Interviewer: What chemical problem does this site pose?

Designer: The target, an actinomycete allophanate hydrolase-related protein, mixes greasy side chains with charged ones and exposed backbone. A binder has to cover the former while leaving the polar groups with partners. The structures and binding outcomes here are all computed, with nothing measured.

Interviewer: The target sequence is: MGVFTQRGSSPVPPFASVTDATFLGPVRTAPRYRFWSFRDEFPGLEAVDADGWSVPGELYAVSYVVLRDRLLPLEPPELELSVIELADGSGSLSMRVRANVLAGAVEIRHPDGWLGHLAARNGS

The starting nanobody, numbered sequentially rather than by an antibody scheme, is: EVQLVESGGGLVQPGGSLRLSCAASGFTFRRYAMAWFRQAPGKEREFVAESISESNINYGASVVGRFTMSRDDSKNTVYLQMNSLRAEDTAVYYCAAIKGLGLLLYDIYWGQGTLVTVSS

It is our reference until a round improves on it. What about the binder replacements I52L, L103F and L105V?

Designer: I52, in CDR2, rests on target P73 and L74. In CDR3, L103 touches target V3, L71, E75, S94 and M95, and L105 touches Q6, G8, P43 and W114. The set is predicted to be neutral, so the reference stays. The binder shifts: L52 keeps P73, F103 finds target F4, F35 and P43, and V105 meets P14. New packing may offset the lost salt bridge between binder K99 and target E41.

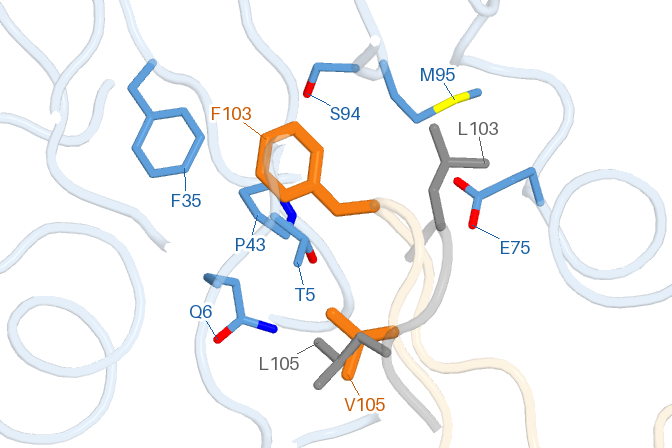
L103F and L105V near target T5, F35, P43 and M95, with old side chains gray, new ones orange and target residues blue. In every panel, a dashed line is a polar contact in that particular model; a bond that most other predictions lack is treated as absent in the text.

Interviewer: And A33T, in CDR1?

Designer: A33 lies against target L74. Threonine is expected to hurt. No reliable pose emerges, so crowding by its branched side chain is only a guess.

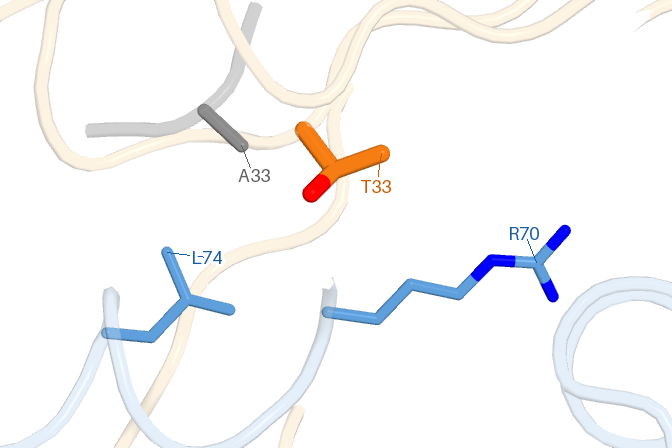
A33T with target R70 and L74.

Interviewer: How do N58S, I98Y and I108T fare together?

Designer: N58, in CDR2, contacts target R70. In CDR3, I98 contacts target F15 and I108 grazes P13. They are predicted to be tolerated, without displacing the reference. All three end up with little or no contact, but the binder moves, and fresh packing, such as its Y106 on target L71, may compensate.

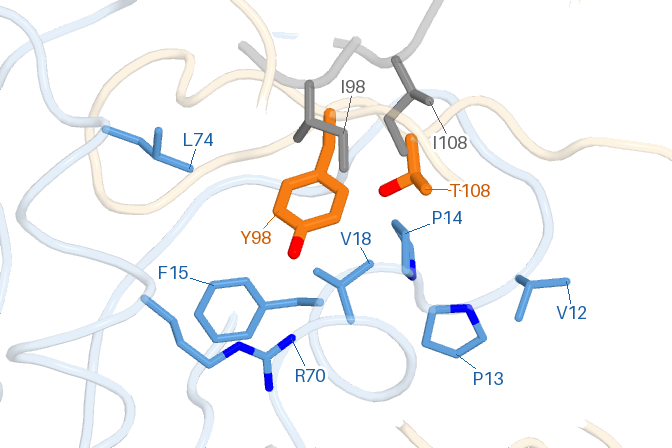
I108T and I98Y near target P13, F15, R70 and L74.

Interviewer: What happens with L104Y?

Designer: This CDR3 leucine nestles among target A21, Y60 and L71. The variant is less likely to bind, by the model, and its placement is uncertain. Tyrosine may be too bulky or polar for that recess.

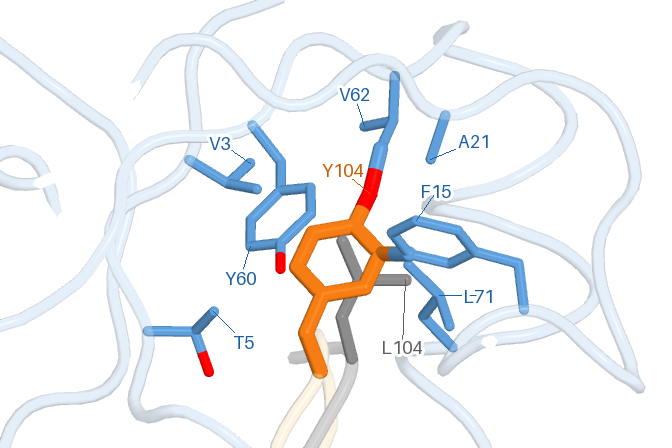
L104Y with target A21, Y60 and L71.

Interviewer: And L103P?

Designer: Besides its packing, L103 makes backbone hydrogen bonds to target T5 and E75. Proline brings a predicted loss, with no dependable pose. It lacks both an amide hydrogen and leucine's reach, and either could matter.

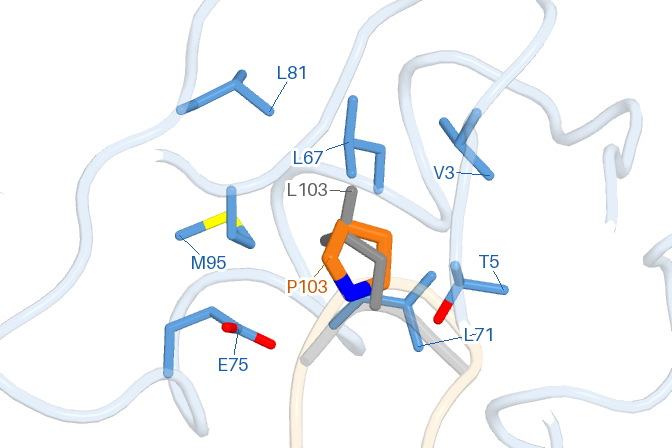
L103P with target V3, T5, E75 and M95.

Interviewer: What about L103T?

Designer: It replaces the same leucine, beside target V3 and M95, and is predicted to be deleterious. The pose is again doubtful. Threonine retains the amide hydrogen, which suggests that a sizeable nonpolar side chain matters too.

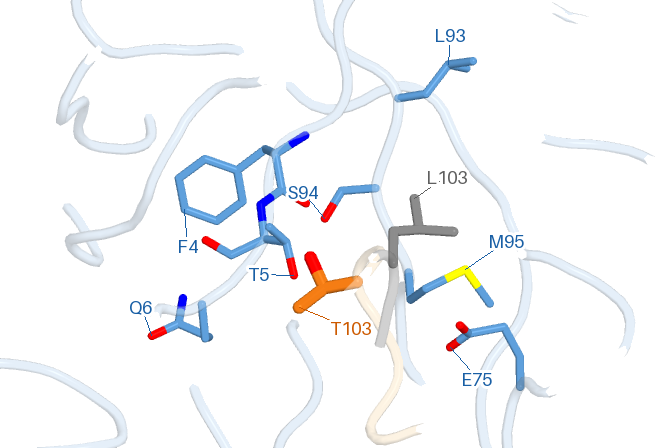
L103T laid onto the reference pose, near target T5, E75 and M95.

Interviewer: What does N58Y do?

Designer: N58 sits against target R70. With tyrosine the design is more likely to bind, by the model, and becomes the reference. Y58 keeps that contact, probably offering arginine a broader, aromatic surface, although binder L103 slips off target L71.

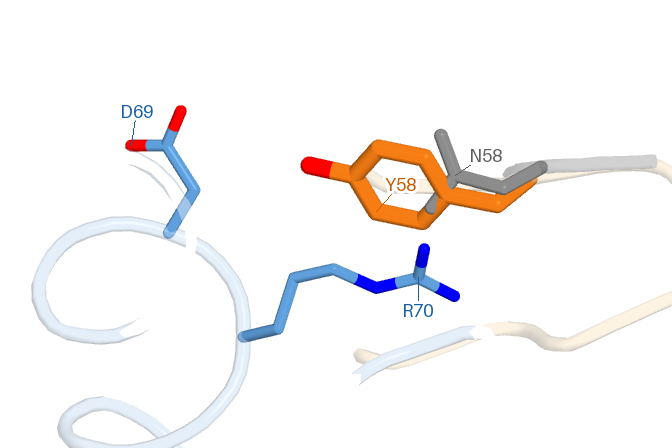
N58Y with target D69 and R70.

Interviewer: And nearby N56D?

Designer: N56 hydrogen-bonds to the backbone of target D69. The replacement is predicted to be damaging. D56 holds no lasting contact, plausibly because aspartate cannot donate that bond and brings negative charge toward another acid.

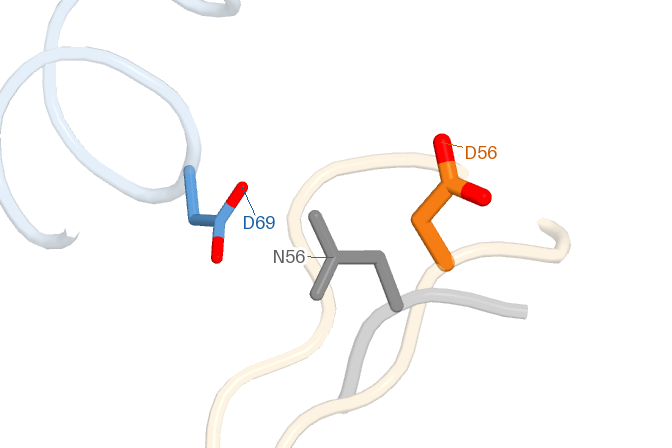
N56D with target D69.

Interviewer: How about L103R?

Designer: L103 now touches target V3, E75, S94 and M95. Arginine is expected to hurt. The binder repositions, R103 finds no stable partner, and the K99 salt bridge to target E41 goes. Length apparently cannot substitute for nonpolar character.

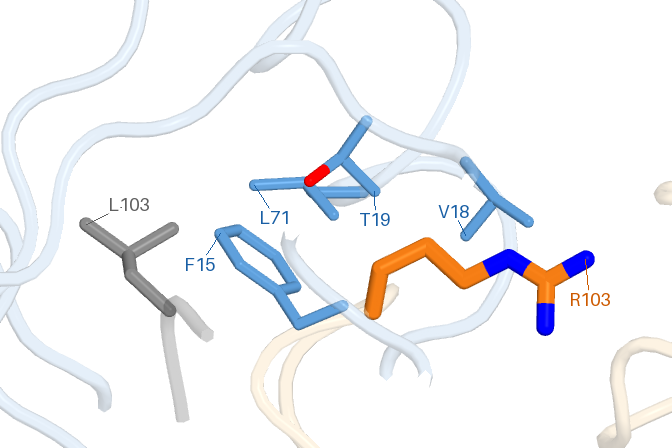
L103R, with the old binder laid onto the new pose, near target F15, V18 and L71.

Interviewer: What of G100K, G102A and Y106F, all in CDR3?

Designer: G100 brushes target L74 and P76, G102 bonds through its backbone to E75, and Y106 skims S10, L71 and L74. Together they give a predicted gain and form the new reference. K100 packs against target L74 and hydrogen-bonds to the R70 backbone, A102 adds a backbone bond to T5, and F106 settles on F15. Losing two glycines may also stiffen the loop, but no one replacement can be credited.

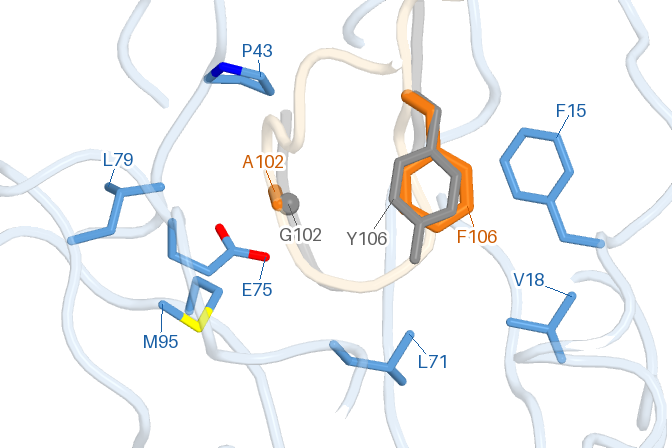
G102A and Y106F near target F15, L71, E75 and M95.

Interviewer: And Y58F, K100S and A102Q?

Designer: Y58 contacts target R70, K100 holds R70 and L74, and A102 bonds to T5 and E75. The combination is predicted to be deleterious. F58 keeps R70, while S100 bonds to target E75 and Q102 to T5 and P43. Those bonds may not repay the packing lost by binder L101 on target F42 and L103 on V3.

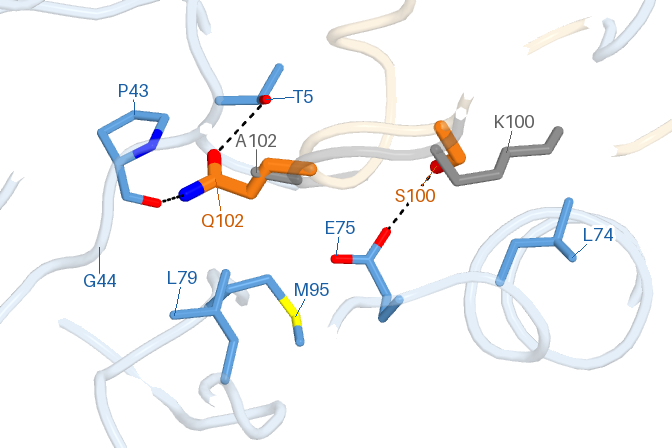
A102Q and K100S with target T5, P43, L74 and E75.

Interviewer: What about R30V, in CDR1?

Designer: R30 only grazes target L74. The model predicts no real change, and the reference stands. Valine makes equally little contact, as suits a peripheral position.

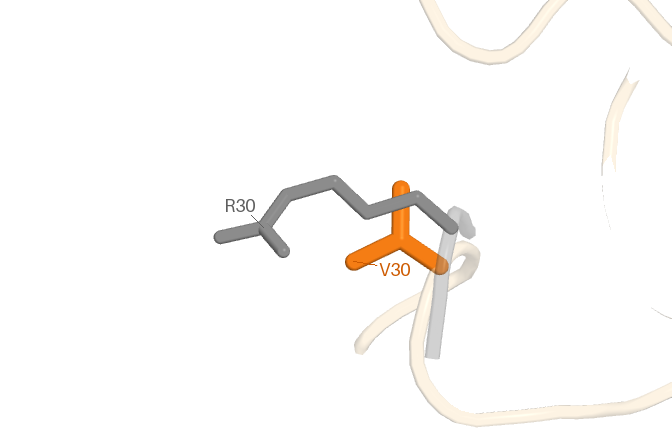
R30V, with no target residue close enough to draw.

Interviewer: How do K100D, L105K and F106N fare?

Designer: K100 engages target R70 and L74, L105 covers P43 and W114, and F106 covers F15. This round is a large predicted loss. In a shifted pose, D100 hardly makes contact, K105 reaches target Q6, G8 and Y60, and N106 meets P14. Reversing a charge while removing two hydrophobic side chains probably undermines the loop's fit.

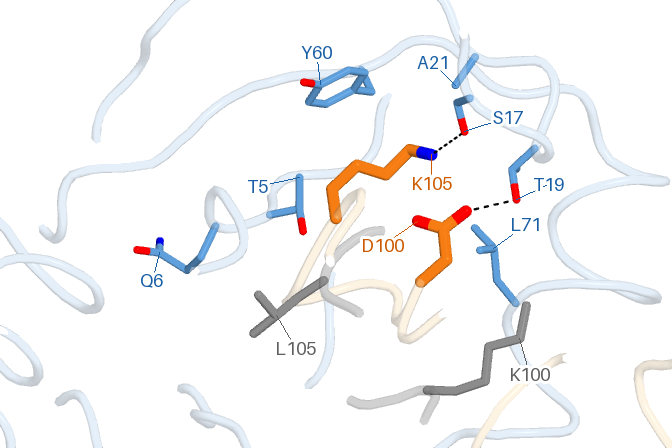
L105K and K100D near target Q6, S17, Y60 and L71.

Interviewer: And D107N?

Designer: This CDR3 aspartate has no consistent target partner. Asparagine is predicted to be beneficial and joins the reference. It just brushes target E41, so removing the charge may ease repulsion. Framework F37 and F47 also gain packing on target P13 and F15, while binder E50 loses its salt bridge to R70, so the cause is uncertain.

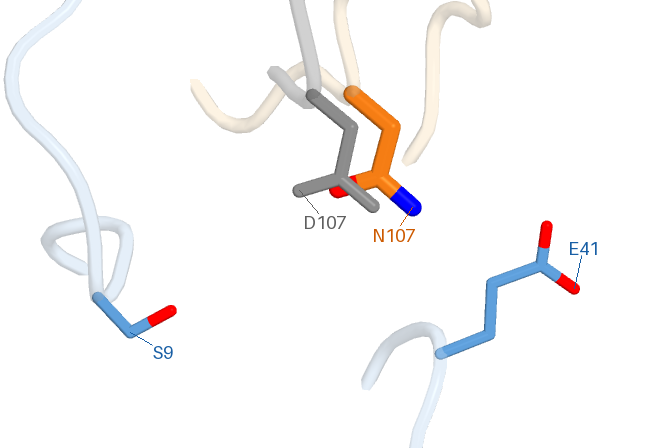
D107N with target S9 and E41.

Interviewer: What about Y32F, L104V and F106V?

Designer: Y32, in CDR1, skims target L74. L104 contacts target T5, A21, Y60 and L71, and F106 spans F15, S17 and V18. The set is expected to hurt badly. F32 stays marginal, V104 gives up A21 and L71, and V106 keeps only F15. The valines may be too short, and the framework also loses its hold on F15.

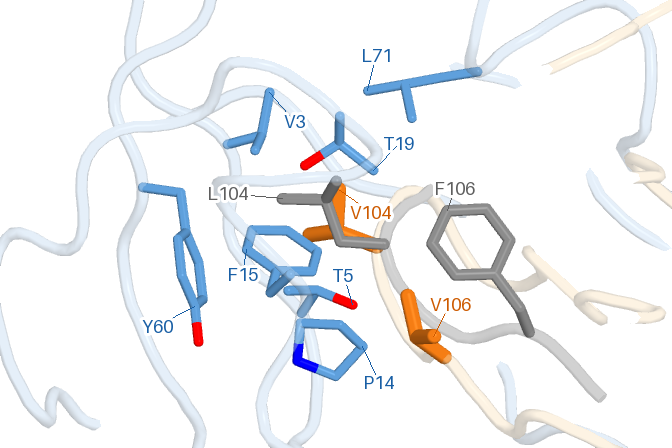
L104V and F106V with target T5, F15, Y60 and L71.

Interviewer: And L105E?

Designer: L105 now leans on target F42. Glutamate leaves the design less likely to bind, by the model. E105 turns to target Q6, R7 and the G8 backbone, which seems a poor exchange for hydrophobic packing.

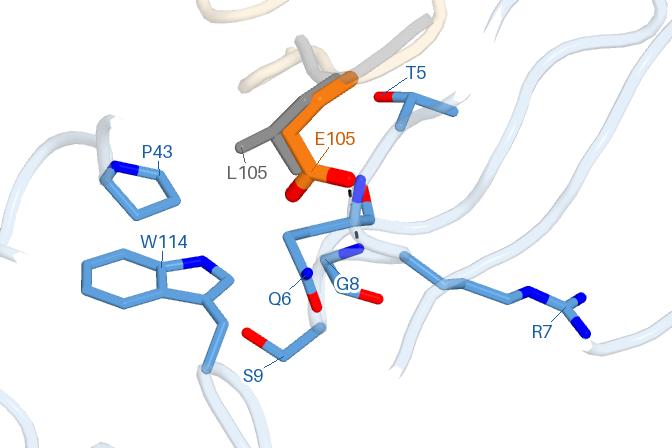
L105E with target Q6, R7 and G8.

Interviewer: What do Y32L, I98S and L101K do?

Designer: Y32 grazes target L74, I98 contacts F15, and L101, in CDR3, lies on E41 and F42. Together they are predicted to be severely damaging. L32 remains peripheral and S98 still touches F15. K101 forms a salt bridge with target E41 but approaches positive R39. That repulsion, a smaller side chain at 98 and lost framework packing could all contribute.

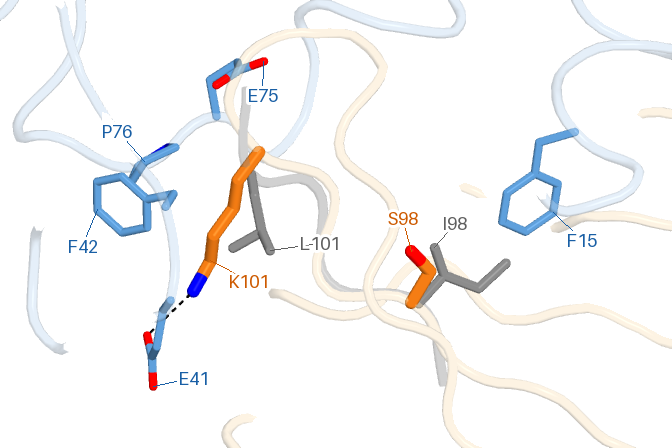
L101K and I98S with target F15, E41 and F42.

Interviewer: Which design comes out best, and what does this target want?

Designer: The best carries N58Y, G100K, G102A, Y106F and D107N, a large predicted gain over the start, with a confidently modelled interface. Its sequence is: EVQLVESGGGLVQPGGSLRLSCAASGFTFRRYAMAWFRQAPGKEREFVAESISESNIYYGASVVGRFTMSRDDSKNTVYLQMNSLRAEDTAVYYCAAIKKLALLLFNIYWGQGTLVTVSS

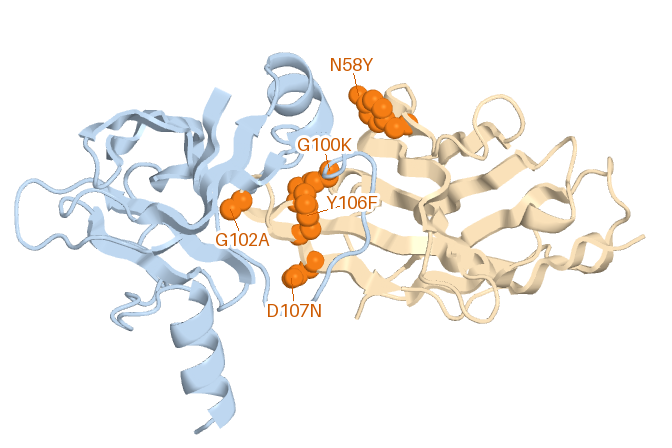
The final complex, target pale blue and binder pale orange, with side chains that differ from the start as orange spheres.

Designer: The predictions favor a hydrophobic CDR3: a large nonpolar residue at 103 against target V3 and M95, leucine at 104 beside Y60 and L71, and leucines at 101 and 105 on F42. Target F15 is surrounded by binder I98, F106, F37 and F47. Around this core they favor an aromatic at 58 on target R70, a hydrogen-bond donor at 56, a small residue at 33 and neutral asparagine at 107. K100 and A102 are supported only as part of a set with F106. They disfavor proline, threonine or arginine at 103, tyrosine at 104, and acids at 56 or 105. New polar contacts seldom appear to repay lost hydrophobic packing.